# Designing a minibinder against an eL8/eL30/eS12/Gadd45 domain protein

The target is a ribosomal protein eL8/eL30/eS12/Gadd45 domain-containing protein from Bacillota.

Target sequence: MQKLLNMLGLCARAGRLTTGEKACLDKIRSGGAYVALLDGASAKNAVKSITDACTYHEVPLIRTPEYALGDAIGKPGRMACVVTDEGFAKSIIKIYQSI

Starting binder sequence: SNLPEDMKEKARKSIERLRKAVESNDFDEALDIVGKFKVGVIGKVGAYDPDVSKKYRNLMADVREKIKEDPESAKEAFNEMIKYIEELLASN

A model of the two together, with the target as the first chain:
């Protein structure tokens, strides 16, 4: 998990990450998201909205440990993000699949 | 939660590939297939039901352990994973 969170931080610094629930939904719906991440502490309504959008638009979905997402991307308290770069997304998914 | 029928159909095709990999002791391919379910069907159902994510994580840990022991134990562990995935598809 720590390797995944470190990669997510690199992705954020490279400007290849969108955060905020509304912005994430817009990216998922438009085809601009290659993977979505939800913090384990995300509220039920946000979980439902993001998960339903990922299901419909065939976007891979990853859950992080509680309160780990915002710290990893340098935006404490953020509960959702999407990766907008295919290369970063493939690396993150590969790490997650091996855990 | 309700899964789209096309997602369930893709999952059934992946289960068939998984069965074939398990039957031929291709455990690298089997691990790749079950790993992809984590961001697919399991990931989607598990977002609503943490017990699904927890159960799948335990099944993943068991297959990784059994691969190190012997092929017959590994096949049994993968078959339990297949059974669980099929149950989730039937109820979602």
């Amino acid at each position: 998990m720590q390797k995944l969170l470190n990669m997510l931080g690199l992705c954020a610094r490279a400007g290849r990450l969108t955060t905020g629930e509304k912005a994430c939904l817009d990216k998922i719906r438009s085809g601009g998201a290659y993977v979505a991440l939800l913090d384990g502490a995300s509220a039920k309504n946000a979980v439902k909205s993001i998960t339903d959008a990922c299901t419909y638009h065939e976007v891979p979905l990853i859950r992080t440990p509680e309160y780990a997402l915002g710290d990893a991307i340098g935006k404490p308290g953020r509960m959702a993000c999407v990766v907008t770069d295919e290369g970063f997304a493939k690396s993150i998914i590969k790490i997650y699949q091996s855990i | 939660s309700n899964l789209p029928e096309d997602m369930k159909e893709k999952a059934r095709k992946s289960i068939e590939r998984l069965r074939k990999a398990v039957e031929s002791n291709d455990f690298d391919e089997a691990l790749d297939i079950v790993g992809k379910f984590k961001v697919g069907v399991i990931g989607k159902v598990g977002a609503y039901d943490p017990d699904v994510s927890k159960k799948y994580r335990n099944l993943m840990a068991d297959v990784r352990e059994k691969i190190k022991e012997d092929p017959e134990s590994a096949k049994e562990a993968f078959n339990e994973m297949i059974k669980y995935i099929e149950e989730l598809l039937a109820s979602n």

All structures and binding effects here are model predictions, so experiments might show something different.

## The middle of helix 2

The first mutant carries p.Gly40Arg in the binder's second helix, where the glycine makes no lasting contact with the target. This variant is predicted to bind more weakly than the starting design, which remains the baseline. It cannot be placed reliably on the target, so no contacts explain the loss.

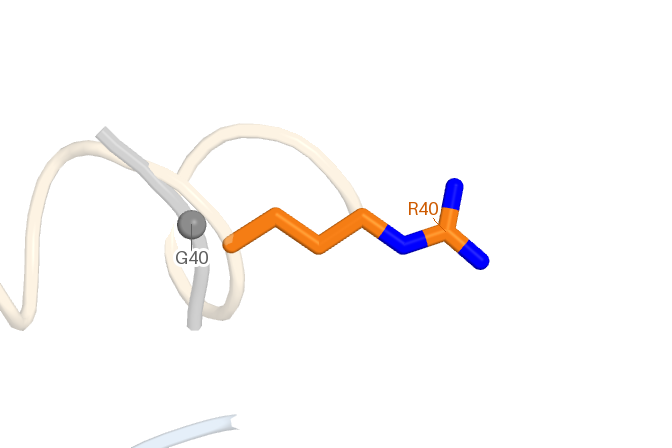
The p.Gly40Arg site, with no target residue near enough to draw; close-ups show the old side chain in gray, the new in orange and target residues in blue. Here and below, any dashes link polar atoms that lie close in one sampled model; the discussion ignores those that don't recur across predictions.

A turn along the helix, p.Lys44Tyr replaces a lysine that rests against target Cys54 and Leu61 and hydrogen-bonds to the backbone of target Val59. Taken on its own, the change appears to favor predicted binding greatly, and it enters the baseline. Tyrosine keeps those interactions and adds packing against target Thr55 and Val59. Its broad, rigid ring probably covers this largely nonpolar patch better than a flexible, charged chain.

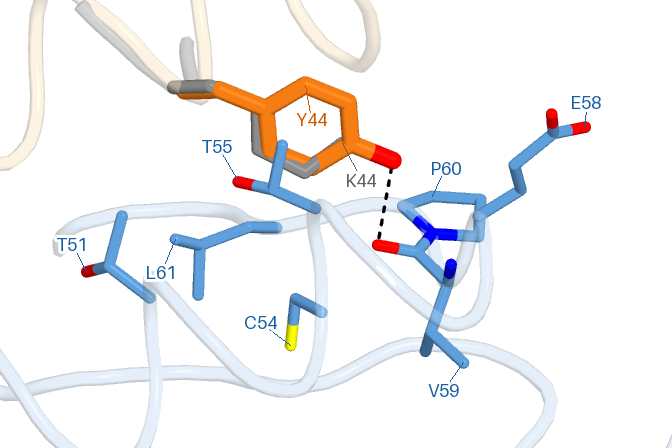
The p.Lys44Tyr change beside target Cys54, Thr55, Val59 and Leu61.

Next, p.Tyr44His puts a smaller, more polar ring in place of the tyrosine covering that patch. The prediction: a far worse binder, so Tyr44 stays. Histidine touches target Cys54 and Thr55 and hydrogen-bonds to the latter, but loses target Val59 and Leu61. The new bond apparently cannot repay the lost packing and backbone bond.

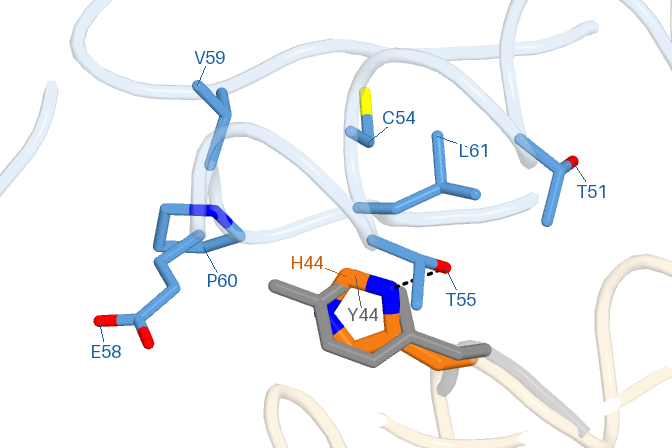
The p.Tyr44His change with target Cys54, Thr55, Val59 and Leu61.

## The end of helix 2

Binder Tyr48 lies against target Lys48 and Thr51 and hydrogen-bonds to target Asp52; p.Tyr48Lys gives this position a positive charge. The variant is expected to bind more strongly and becomes the baseline, now carrying p.Lys44Tyr/p.Tyr48Lys. The new lysine keeps the packing partners and forms a salt bridge with target Asp52. That attraction seems to outweigh repulsion from the target's own Lys48 nearby.

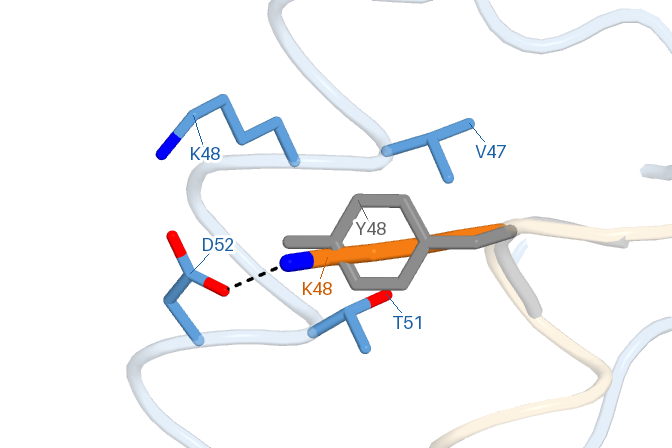
The p.Tyr48Lys change near target Lys48, Thr51 and Asp52.

## The patch around target Cys54

With p.Tyr44Trp, a larger ring replaces the tyrosine that spans target Cys54, Thr55, Val59 and Leu61. By itself, this appears to disfavor modelled binding heavily, and the baseline stands. Tryptophan retains the backbone hydrogen bond and reaches target Glu58, but leaves target Leu61. Packing also disappears between binder Pro4 and target Thr55, and between binder Lys48 and target Lys48, suggesting that the bulk shifts the binder.

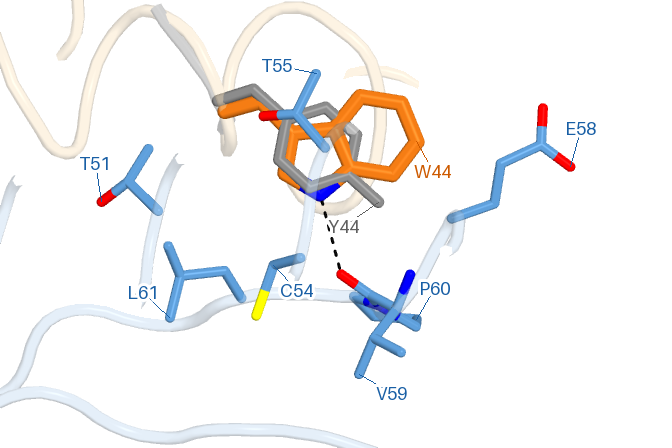
The p.Tyr44Trp change among target Cys54, Thr55, Glu58, Val59 and Leu61.

The p.Tyr44Leu mutant trades the same ring, with its bond to the target Val59 backbone, for a branched hydrocarbon. The computed result: a much worse binder, which is set aside. Leucine meets target Cys54, Thr55 and Leu61 but has no hold on Val59. Elsewhere, binder Met7 moves from target Thr55 to Glu58, binder Val39 gains target Ile62, and the two chains' Lys48 residues stop packing together. Hydrophobicity without tyrosine's reach seems insufficient.

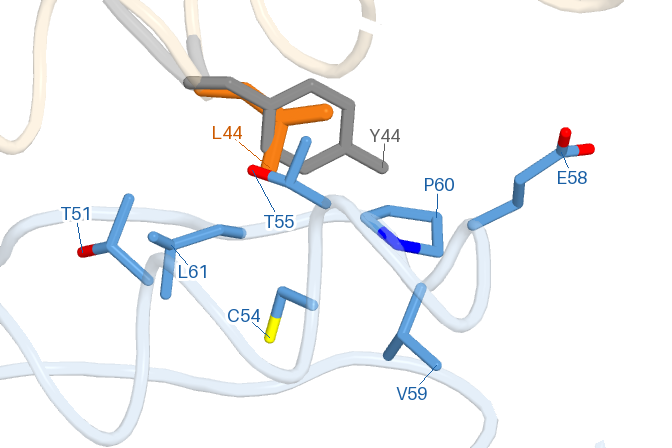
The p.Tyr44Leu change facing target Cys54, Thr55, Val59 and Leu61.

In p.Tyr44Ser, a hydroxyl remains but the ring lying across the patch is removed. This variant is predicted to bind far more weakly than the baseline and is dropped. Serine only hydrogen-bonds to target Thr55, and binder Lys48 again loses its packing with target Lys48. The side chain is probably too short either to cover the patch or to reach the backbone of target Val59.

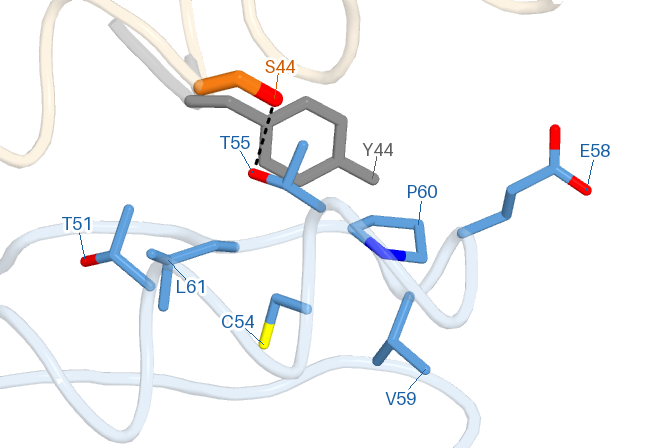
The p.Tyr44Ser change alongside target Cys54, Thr55 and Val59.

## From target Tyr96 to the strand at Arg63

In the baseline, binder Val39 sits against target Ile93 and Tyr96, and p.Val39Met lengthens this nonpolar side chain. Taken alone, the change appears to disfavor predicted binding, so valine stays. Methionine keeps both partners, adds target Pro60, Leu61, Ile62 and Gln97, and forms a backbone-to-backbone hydrogen bond with Leu61. Binder Arg64 gains a bond to the target Gln97 backbone, while binder Ala47 loses packing with target Arg63. The richer contacts do not explain the result, though ordering a flexible side chain may carry a cost.

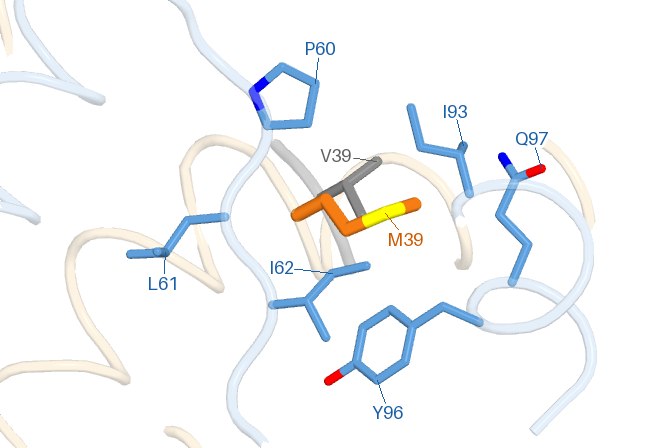
The p.Val39Met change amid target Pro60, Leu61, Ile62, Ile93 and Tyr96.

Binder Ala47 nestles against target Thr51, Leu61 and Arg63, and its backbone hydrogen-bonds to that arginine; p.Ala47Tyr installs a large ring here. The prediction: a far worse binder, leaving the baseline unchanged. Tyrosine touches target Val47 and Arg63 but loses the other interactions, and binder Lys48 loses its packing and salt bridge. New hydrogen bonds from binder Gly35 and Arg64 to target Gln97, and from binder Val39 to target Leu61, do not compensate. The ring probably pries this end of the helix away.

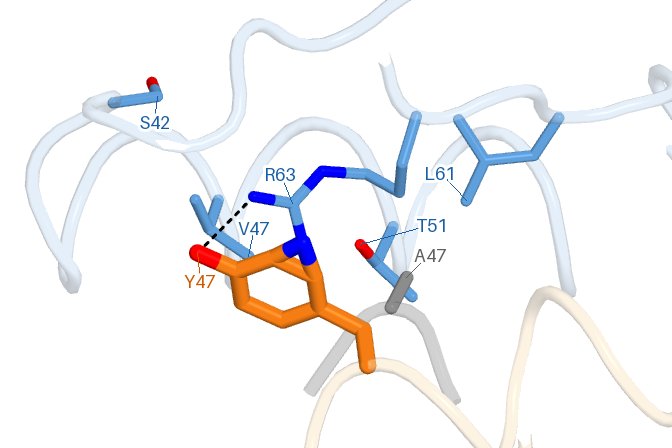
The p.Ala47Tyr change with target Val47, Thr51, Leu61 and Arg63.

Binder Lys38 leans on target Tyr96 and hydrogen-bonds to the backbones of target Tyr96 and Ile99. The p.Lys38Met change offers a similarly slender chain without the amino group. Much weaker binding is expected, and lysine is retained. No dependable bound arrangement emerges, plausibly because methionine's side chain cannot donate those hydrogen bonds.

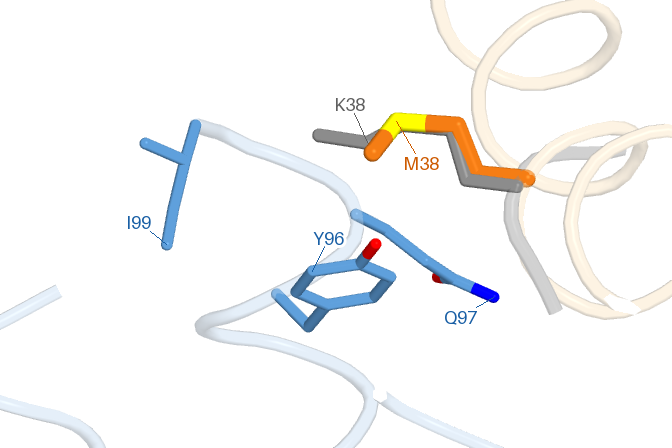
The p.Lys38Met variant laid onto the baseline's pose, near target Tyr96, Gln97 and Ile99.

With p.Ala47Leu, a larger aliphatic group replaces the methyl facing target Thr51, Leu61 and Arg63. On its own, this appears to disfavor computed binding sharply, so alanine stays. The mutant's position on the target is uncertain, leaving no contacts to interpret, but crowding would fit both this result and that of p.Ala47Tyr.

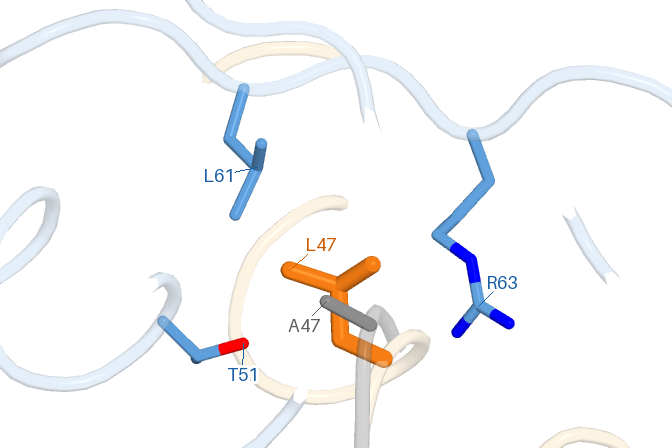
The p.Ala47Leu change beside target Thr51, Leu61 and Arg63.

## The target backbone at Val59, Tyr96 and Ile99

The p.Tyr44Phe change removes only the hydroxyl from the tyrosine that covers the target Cys54 patch and bonds to the target Val59 backbone. The modelled outcome: a worse binder, and Tyr44 is kept. Phenylalanine preserves every packing partner but lacks the hydrogen bond. The hydroxyl therefore seems to contribute, while the larger losses with histidine, tryptophan, leucine and serine point to the fit of the ring.

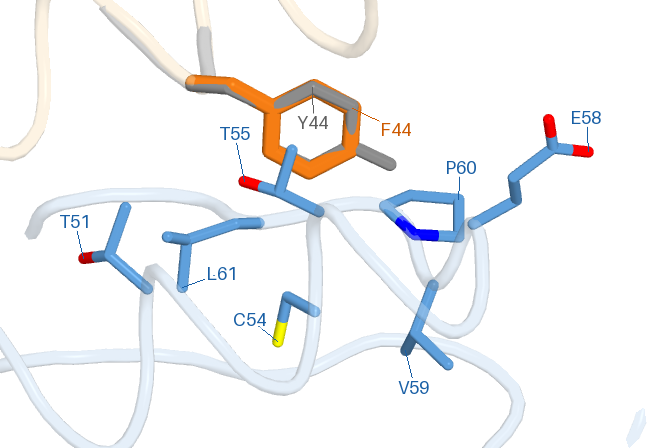
The p.Tyr44Phe change against target Cys54, Thr55, Val59 and Leu61.

In p.Lys38Leu, a branched nonpolar residue replaces the lysine bonded to the backbones of target Tyr96 and Ile99. The variant is predicted to bind far more weakly than the baseline and is not kept. As with methionine, it has no reliable placement, strengthening the inference that the charged amino group anchors this edge.

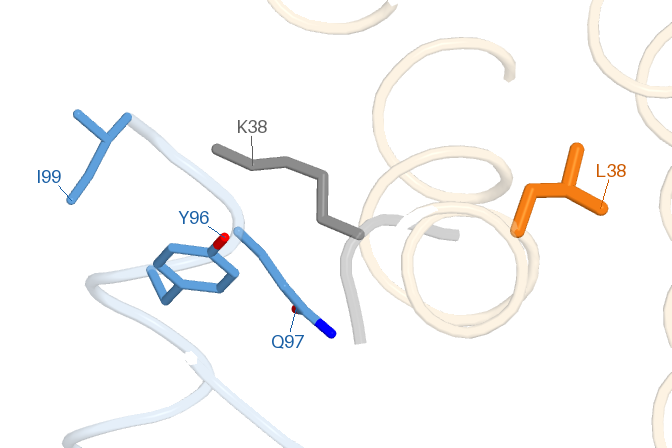
The p.Lys38Leu variant laid onto the baseline's pose, with target Tyr96, Gln97 and Ile99.

## The flanking helices

On helix 1, p.Asp6Asn neutralizes a binder aspartate lying near the similarly charged target Glu58. Taken on its own, it appears neutral for predicted binding and is not carried forward. Asparagine only grazes the glutamate, and the original repulsion was probably minor.

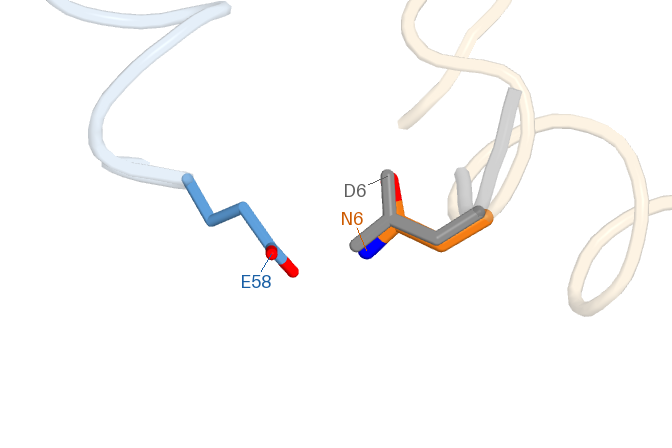
The p.Asp6Asn change near target Glu58.

On helix 3, p.Met60Ser shortens a binder methionine that just brushes target Gln97. The prediction: essentially no change in binding, and the baseline holds. Serine has no persistent target contact, and binder Arg64 loses its bond to the target Ser98 backbone. Neither interaction seems critical.

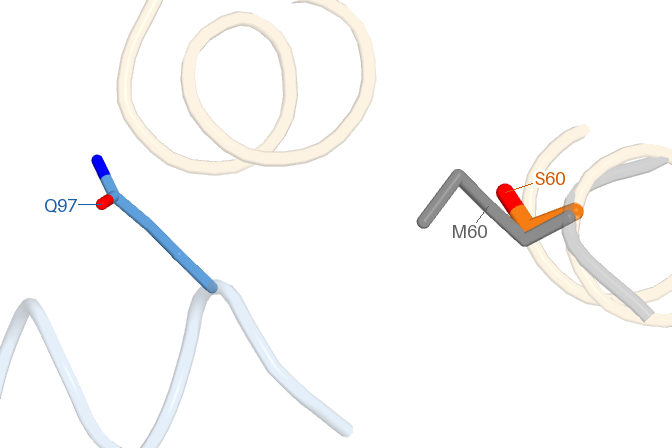
The p.Met60Ser change near target Gln97.

## Between target Thr51 and Arg63

The p.Ala47Val change adds two methyl groups to the alanine adjoining target Thr51, Leu61 and Arg63. This variant is expected to bind far more weakly, so alanine remains. Valine keeps the contacts with target Leu61 and Arg63 but loses Thr51, and binder Lys48 no longer packs against target Lys48. Binder Val39 gains a backbone bond to target Leu61, and binder Arg64 switches from target Ser98 to Gln97. Even modest bulk may unseat the helix, and valine's low helix propensity could add to the cost.

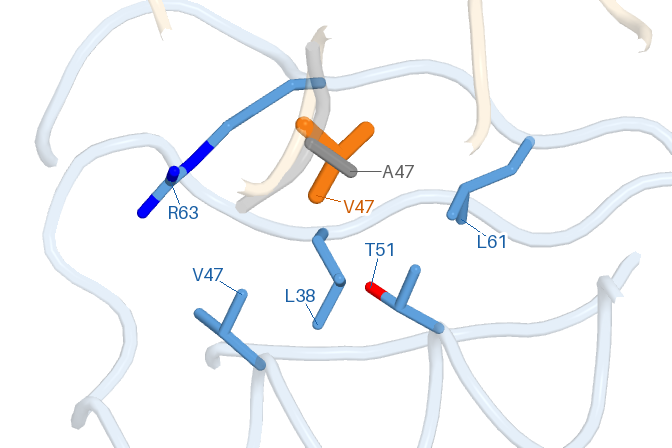
The p.Ala47Val change among target Thr51, Leu61 and Arg63.

## The whole interface

The best design carries p.Lys44Tyr/p.Tyr48Lys and is predicted to bind far better than the starting design, with a confidently modelled interface.

Final binder sequence: SNLPEDMKEKARKSIERLRKAVESNDFDEALDIVGKFKVGVIGYVGAKDPDVSKKYRNLMADVREKIKEDPESAKEAFNEMIKYIEELLASN

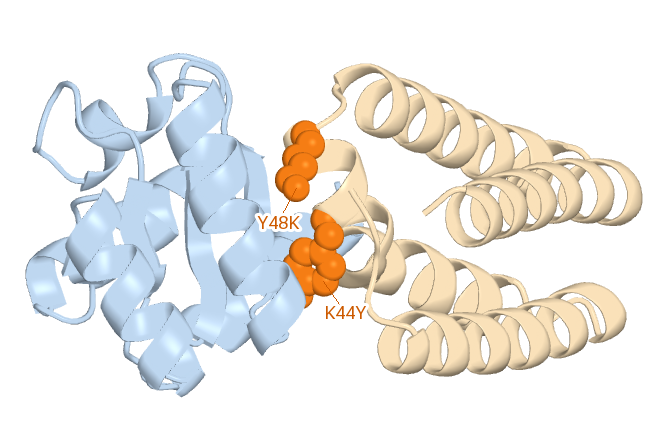
The final complex, with the target pale blue, the binder pale orange and the side chains changed by p.Lys44Tyr/p.Tyr48Lys as orange spheres.

The predictions favor an interface carried by binder helix 2. At position 44 they prefer tyrosine, whose ring covers target Cys54, Thr55, Val59 and Leu61 while its hydroxyl bonds to the backbone. They favor lysine at binder position 48, paired with target Asp52, and at position 38, bonded to the backbones of target Tyr96 and Ile99. Compact nonpolar residues complete the binder's face, with alanine at 47 and valine rather than methionine at 39.

The same predictions argue against enlarging binder Ala47, making Lys38 nonpolar, putting arginine at 40, or altering the ring or hydroxyl of Tyr44. The changes tried at binder positions 6 and 60 matter little. Fit and well-placed polar groups appear to count for more on this target than added contact alone.